# Editing an antibody against a DNA ligase BRCT domain

The antibody Fv covered a mixed surface on the BRCT domain of *Porphyromonas gingivalis* DNA ligase: a charged helical face beside loops in which glycine, alanine and serine lay among long basic side chains. All structures and outcomes described here were computational predictions, untested in the laboratory.

Target sequence: AVSNRLAGKTVVISGTFEKRSRDEYKAMVEDNGGRMAGSVSSKTSFILAGSDMGPSKREKAEKLGVRLMSEEEFLRLIEE

Starting design: VH: QITLKESGPTLVKPTQTLTLTCTFSGFSLSTIGFEASWIRQPPGKALEWLASIYWNDNKEYNPSLKSRLTVTKDTSKNQVVLTMTNMDPVDTATYYCARDENFRFDYWGQGTLVTVSS VL: DIQMTQSPSSLSTSVGDRVTITCRASQDIDDFLAWYQQKPGKAPKLLIYDATKLASGVASRFSGSGSGTDFTFTISSLQPEDVATYFCQQNYDDDYTFGQGTKLEIK

Predicted complex (target, then binder):
Amino acid sequence: AVSNRLAGKTVVISGTFEKRSRDEYKAMVEDNGGRMAGSVSSKTSFILAGSDMGPSKREKAEKLGVRLMSEEEFLRLIEE
Amino acid sequence: QITLKESGPTLVKPTQTLTLTCTFSGFSLSTIGFEASWIRQPPGKALEWLASIYWNDNKEYNPSLKSRLTVTKDTSKNQVVLTMTNMDPVDTATYYCARDENFRFDYWGQGTLVTVSS
Amino acid sequence: DIQMTQSPSSLSTSVGDRVTITCRASQDIDDFLAWYQQKPGKAPKLLIYDATKLASGVASRFSGSGSGTDFTFTISSLQPEDVATYFCQQNYDDDYTFGQGTKLEIK
Repeated sequence: AVSNRLAGKTVVISGTFEKRSRDEYKAMVEDNGGRMAGSVSSKTSFILAGSDMGPSKREKAEKLGVRLMSEEEFLRLIEE
Repeated sequence: QITLKESGPTLVKPTQTLTLTCTFSGFSLSTIGFEASWIRQPPGKALEWLASIYWNDNKEYNPSLKSRLTVTKDTSKNQVVLTMTNMDPVDTATYYCARDENFRFDYWGQGTLVTVSS
Repeated sequence: DIQMTQSPSSLSTSVGDRVTITCRASQDIDDFLAWYQQKPGKAPKLLIYDATKLASGVASRFSGSGSGTDFTFTISSLQPEDVATYFCQQNYDDDYTFGQGTKLEIK
């Protein structure tokens, strides 16, 4: 890991993004000590949400109280 | 340098409760973000995940076995403990503890064979 | 839960041969797949993660490919020390499931 900024955080990535690919964001999460998951669960710390995020993941996030984080917010979190 | 070691009984009678302990060396269970898991393997069969415990004491259980499983940790002893109730001969397996690295298991104990028979 | 179907169940081939093992997921799991090697009497060892990435210290003759539902594990040139059972594992959700395994032997 490059840093521990996301230590203890589990992240789901959903949707499409303007600045980087999904694979690049996945690598950024892992490089900063975070865990990547494919599906939303009670473990999920936040969803990195791009455009066209699927309605089933959105509904599950709402039910579980999981925060949605925008591409811009995520980049500020990692690059600060 | 990181090692995990399972300990507990190797023979259990049907209906009894199994308690297994995993002792970590070279790694602290207080480490933010860690997850430890118990996984079993019946002779000649596939691996089956049983339970996981997180640094913050969150726990997850295999849904098919959840009513029979309890996982706990003791950070002062650097140990993770699995309890499985109402053992049956079909539960005969090698039981492993493993450390989770981003939802894949990078360090495993040697495993302990637990036989359930009268 | 997500079922992982591996094929073949066993394989016998010669030193130097290319070995291919496949794993199919019952639903799209993107690249959330790992491959393990398990030698007789030993715990599994992680070889490949995220479908294609080689774990630290693992020989370059091992590789993985695929995404979605169909995944392939390859040994480019079989060595005597590669005799083992190989398993895939999905880490897409928190119910981790494993393939049934492929027992690899040398003729």

Numbering runs sequentially along each chain, and antibody residues are labelled heavy or light. Initially, heavy Phe103 and light Phe32 lay against the target loop around Met36 and Ala37, with salt bridges nearby. Each trial was built on and compared with the working design, the best obtained up to that point.

## 1. Heavy R104T and light F32R

Heavy R104T with light F32R gave much lower predicted affinity, and the starting design was retained. Heavy Arg104 had formed a salt bridge with target Glu30, while light Phe32 had rested against target Lys26, Met36, Ala37 and Gly38. The variant could not be placed reliably, so its contacts were unknown. Removing a charge pair and putting arginine near a lysine may both have contributed.

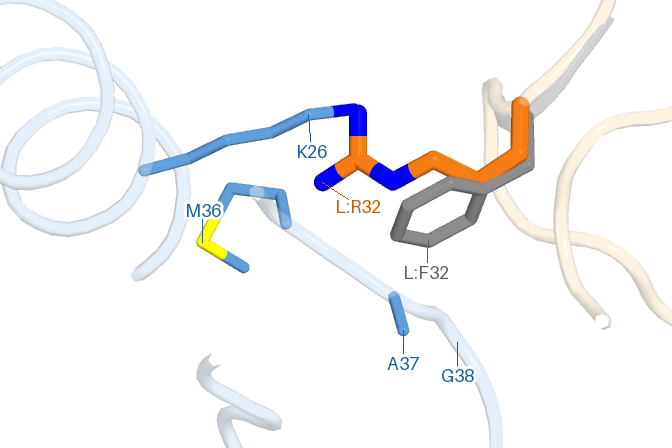
Light F32R is overlaid on the earlier pose beside target Lys26, Met36, Ala37 and Gly38, with the old side chain gray, the new orange and the target blue. These views use one predicted model apiece and draw its polar contacts as dashes; only those that persist from model to model count as bonds in the text.

## 2. Light D31E

Predicted affinity was higher after light D31E, which entered the working design. In CDR-L1, aspartate had paired with target Lys26, whereas glutamate reached both Lys26 and Arg22. Its extra methylene probably allowed the second salt bridge, although the like charge of target Asp23 remained close.

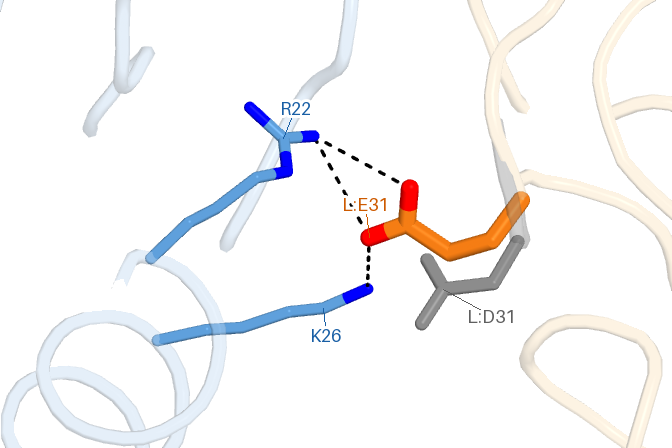
Light D31E is shown with target Arg22 and Lys26.

## 3. Heavy G33N, heavy D100L and light D30E

Together, heavy G33N, heavy D100L and light D30E produced higher predicted affinity and were carried forward. Heavy Gly33 in CDR-H1 had made a backbone hydrogen bond to target Arg35. Asparagine instead lay against Arg35 and hydrogen-bonded to the backbone of target Gly8 and Gly33. Light Glu30 kept the salt bridge to target Arg22 and added one to Lys57. Heavy Leu100 gave up a bridge to target Arg35, so the new polar contacts may have outweighed that loss, though no edit was tested alone.

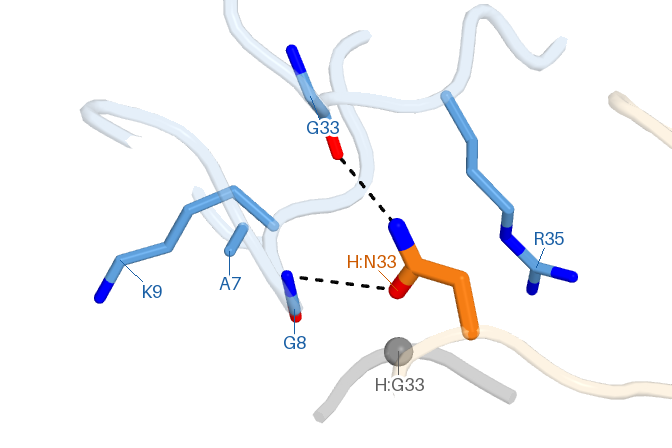
Heavy G33N is shown with target Gly8, Gly33 and Arg35.

## 4. Heavy Y54L and light Y96F

Heavy Y54L and light Y96F also yielded higher predicted affinity, and both were kept. Heavy Tyr54 in CDR-H2 had contacted target Arg35 and hydrogen-bonded to Lys43, while leucine only grazed Arg35. Light position 96 had no stable target contact immediately before or after the edit. These local changes did not explain the gain, although new packing appeared elsewhere, from heavy Asn33 to target Ala7 and Gly33, and from light Phe32 to target Met36.

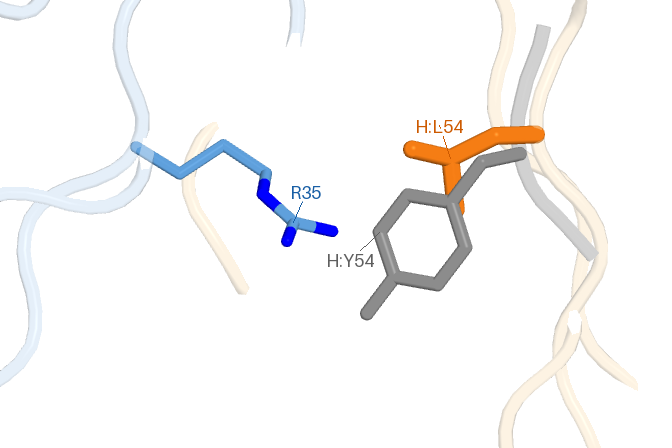
Heavy Y54L appears beside target Arg35, with the old binder overlaid on the new pose.

## 5. Heavy I32F and heavy W55V

Heavy I32F with heavy W55V left predicted affinity about the same, and neither was adopted. Phenylalanine kept isoleucine's contact with target Asn4 and added Ala7, whereas valine kept tryptophan's contact with target Gly8 and lost Ala7. The two changes may have offset each other.

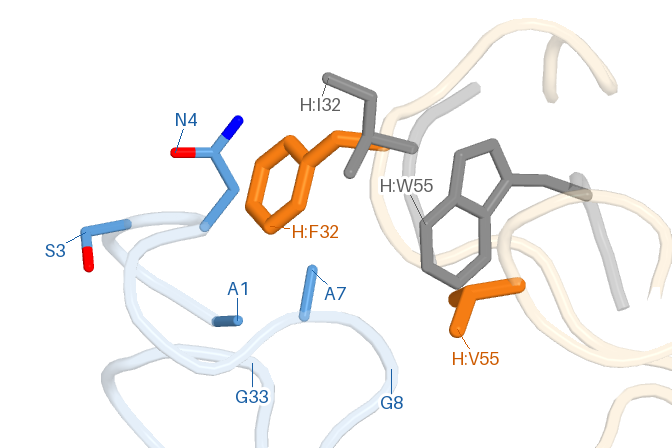
Heavy I32F and W55V are shown with target Asn4, Ala7 and Gly8.

## 6. Heavy E35Q and light F32D

Predicted affinity was far lower with heavy E35Q and light F32D, which were discarded. Glutamine removed the charge that had paired with target Arg35, and aspartate replaced the ring lying across target Met36 to Gly38. No reliable pose emerged, and either loss could have been responsible.

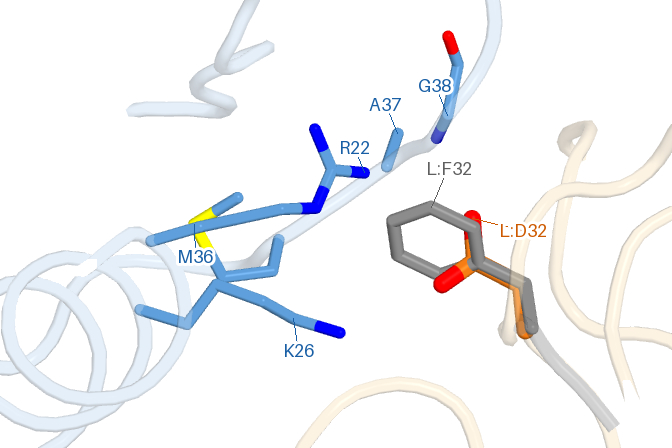
Light F32D is overlaid on the earlier pose near target Lys26 and Met36 to Gly38.

## 7. Light F32L and light D50S

Combining light F32L and light D50S made predicted affinity much lower, so the working design stood. Leucine only brushed target Gly38, suggesting that hydrophobicity could not substitute for a broad, flat ring. However, serine in CDR-L2 also lost the salt bridge to target Lys26, even as it removed a like charge near target Glu30.

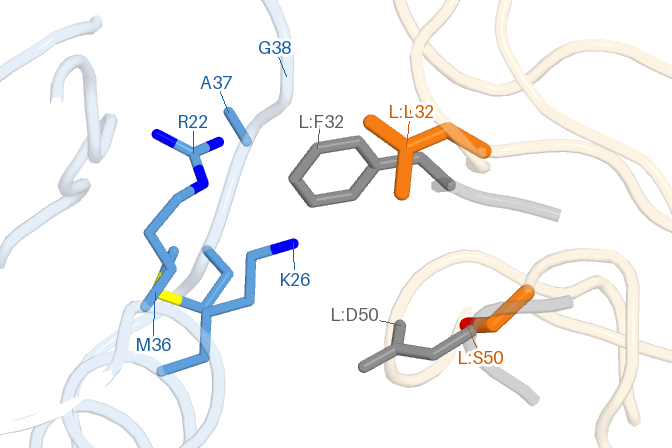
Light F32L and D50S are shown with target Lys26 and Met36 to Gly38.

## 8. Heavy L54F and light D94L

Heavy L54F and light D94L brought higher predicted affinity and joined the working design. Where leucine had scarcely reached target Arg35, heavy Phe54 packed against both Arg35 and Gly8. In CDR-L3, light Leu94 exchanged a salt bridge with target Lys43 for packing against it. Arginine and lysine offer hydrocarbon stems as well as charges, which may explain why this nonpolar pair suited them.

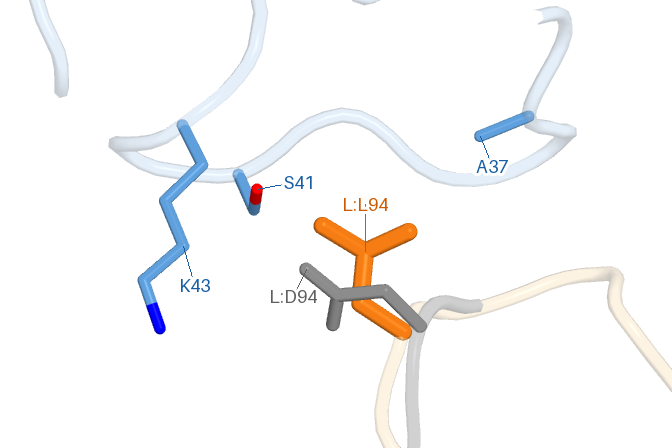
Light D94L is shown with target Ala37, Ser41 and Lys43.

## 9. Heavy N33G and heavy W55I

With heavy N33G and heavy W55I, predicted affinity was much lower, and the pair was rejected. Asparagine's hydrogen bonds to the target backbone disappeared, as did tryptophan's packing against target Ala7 and Gly8. Neither replacement held a stable contact. Heavy Phe54 also lost its packing against target Arg35, suggesting that this side of the interface had loosened.

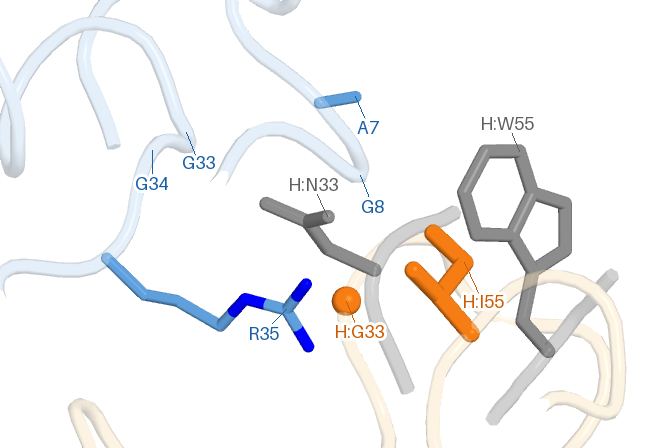
Heavy N33G and W55I are shown with target Ala7, Gly8, Gly33 and Arg35.

## 10. Heavy N33L and light E31Q

Heavy N33L plus light E31Q resulted in far lower predicted affinity and was set aside. Leucine's side chain could not hydrogen-bond to target Gly8 and Gly33, and neutral glutamine could not form salt bridges with target Arg22 and Lys26. Both explanations remained inferences, since no dependable pose was obtained.

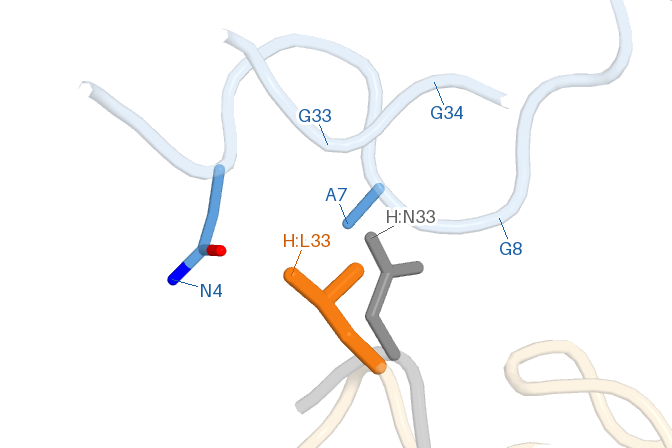
Heavy N33L is overlaid on the earlier pose near target Ala7, Gly8 and Gly33.

## 11. Heavy N102Q and light E30D

Predicted affinity hardly changed after heavy N102Q and light E30D, so neither was kept. In CDR-H3, glutamine preserved the packing against target Glu30 and added hydrogen bonds to the backbone of target Glu30 and Gly34. The shorter light Asp30 lost its bridges to target Arg22 and Lys57, possibly cancelling a benefit.

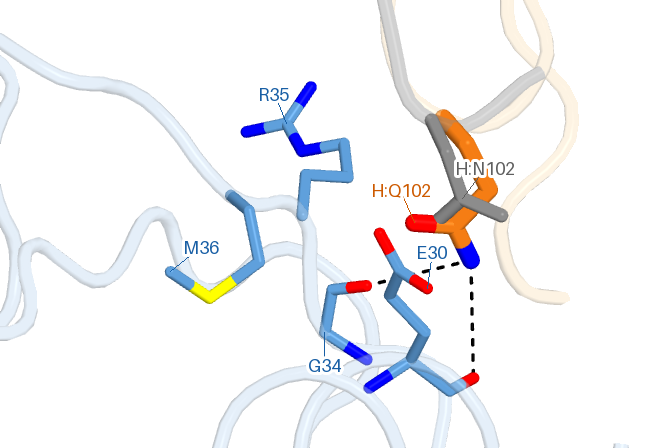
Heavy N102Q is shown with target Glu30 and Gly34 to Met36.

## 12. Light N91Y

Light N91Y alone gave similar predicted affinity and was not adopted. Like asparagine, tyrosine made only marginal contact with target Met36, Ala37 and Gly38, so its extra bulk apparently added little.

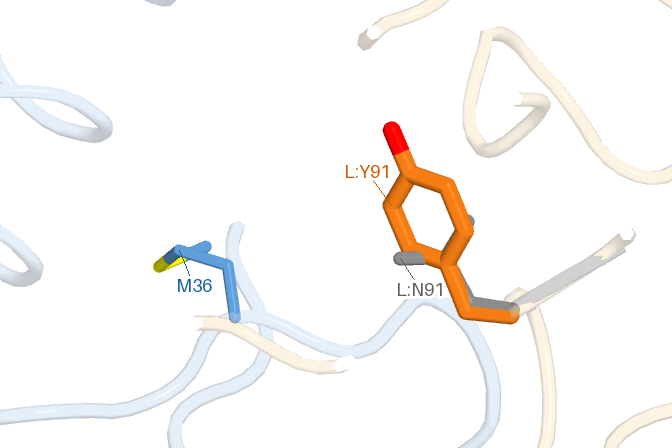
Light N91Y is shown beside target Met36.

## 13. Heavy E60D and light D93S

Heavy E60D and light D93S left predicted affinity essentially unchanged, and the working design stayed as it was. Despite being shorter, heavy Asp60 retained both the packing and the salt bridge with target Lys43. Light position 93 merely skimmed target Ser39 with either side chain.

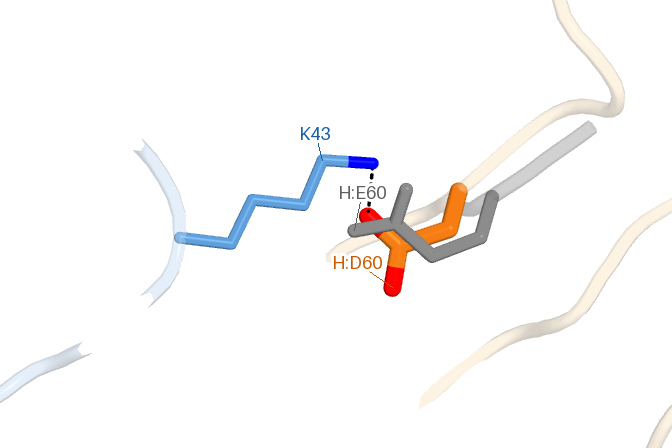
Heavy E60D is shown beside target Lys43.

## 14. Heavy I32V, heavy R104Y and light D93F

Much lower predicted affinity followed heavy I32V, heavy R104Y and light D93F, and all were dropped. Packing at heavy position 32 shifted from target Asn4 to Ala7, and light Phe93 settled against target Ser39. Heavy Tyr104 lost the bridge to target Glu30, while light Phe32 stopped packing against target Lys26 and Met36. These losses plausibly dominated.

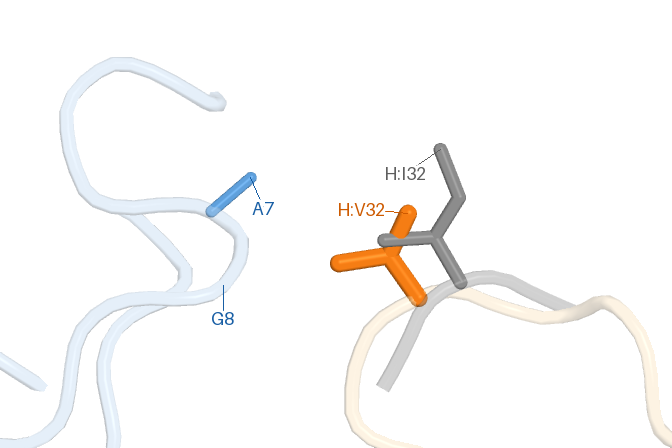
Heavy I32V appears near target Ala7 and Gly8, with the old binder overlaid on the new pose.

## 15. Light E31D and light D93Y

Light E31D with light D93Y gave far lower predicted affinity and was not retained. Light Asp31 kept the bridge to target Lys26 but lost Arg22, reversing the change seen in trial 2. Tyrosine gained packing against target Ser39, yet heavy Asn33 and heavy Trp55 both lost target Ala7. The shorter acid probably contributed, and the bulky ring may have shifted the interface.

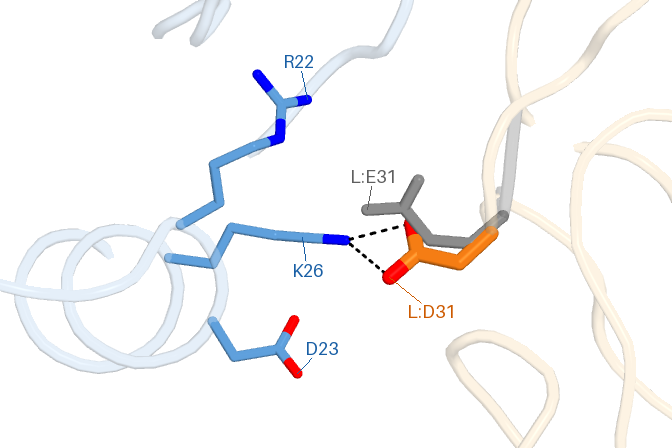
Light E31D is shown with target Arg22, Asp23 and Lys26.

## The resulting design and the target's preferences

The design from trial 8 was the best overall, with much higher predicted affinity than the start. It carried heavy G33N, Y54F and D100L, and light D30E, D31E, D94L and Y96F.

Final design: VH: QITLKESGPTLVKPTQTLTLTCTFSGFSLSTINFEASWIRQPPGKALEWLASIFWNDNKEYNPSLKSRLTVTKDTSKNQVVLTMTNMDPVDTATYYCARLENFRFDYWGQGTLVTVSS VL: DIQMTQSPSSLSTSVGDRVTITCRASQDIEEFLAWYQQKPGKAPKLLIYDATKLASGVASRFSGSGSGTDFTFTISSLQPEDVATYFCQQNYDLDFTFGQGTKLEIK

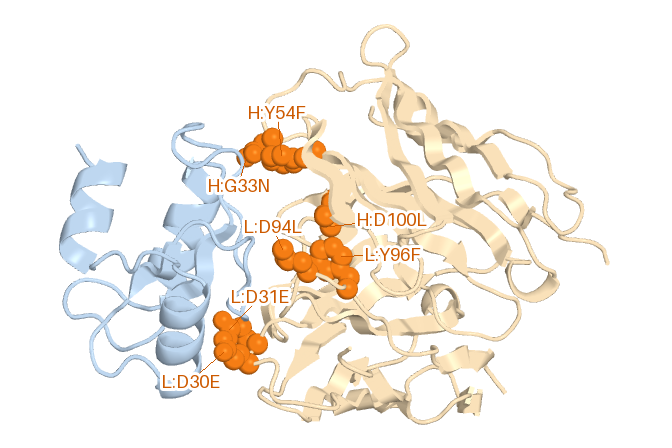
The final complex is shown with the target pale blue, the binder pale orange and side chains that differ from the start as orange spheres.

The predictions favored aromatic cover over the target loop from Arg35 to Ser39, supplied by heavy Phe54, heavy Phe103, light Phe32 and light Tyr92, although heavy Phe103 and light Tyr92 were never varied. Around target Gly8, they favored a hydrogen-bonding amide at heavy position 33 with hydrophobic packing alongside it.

Target Arg22, Lys26 and Lys57 were best matched by glutamates at light positions 30 and 31, with the latter's benefit isolated by a single edit. Heavy Glu35, heavy Arg104 and light Asp50 supplied further complementary charges. Target Lys43 accepted either acid at heavy position 60, together with leucine at light position 94.

The predictions disfavored variants that replaced light Phe32, heavy Asn33 or heavy Arg104, shortened or neutralized light Glu31, or put an aromatic ring at light position 93. Each of those variants carried several edits, so the individual costs remained uncertain.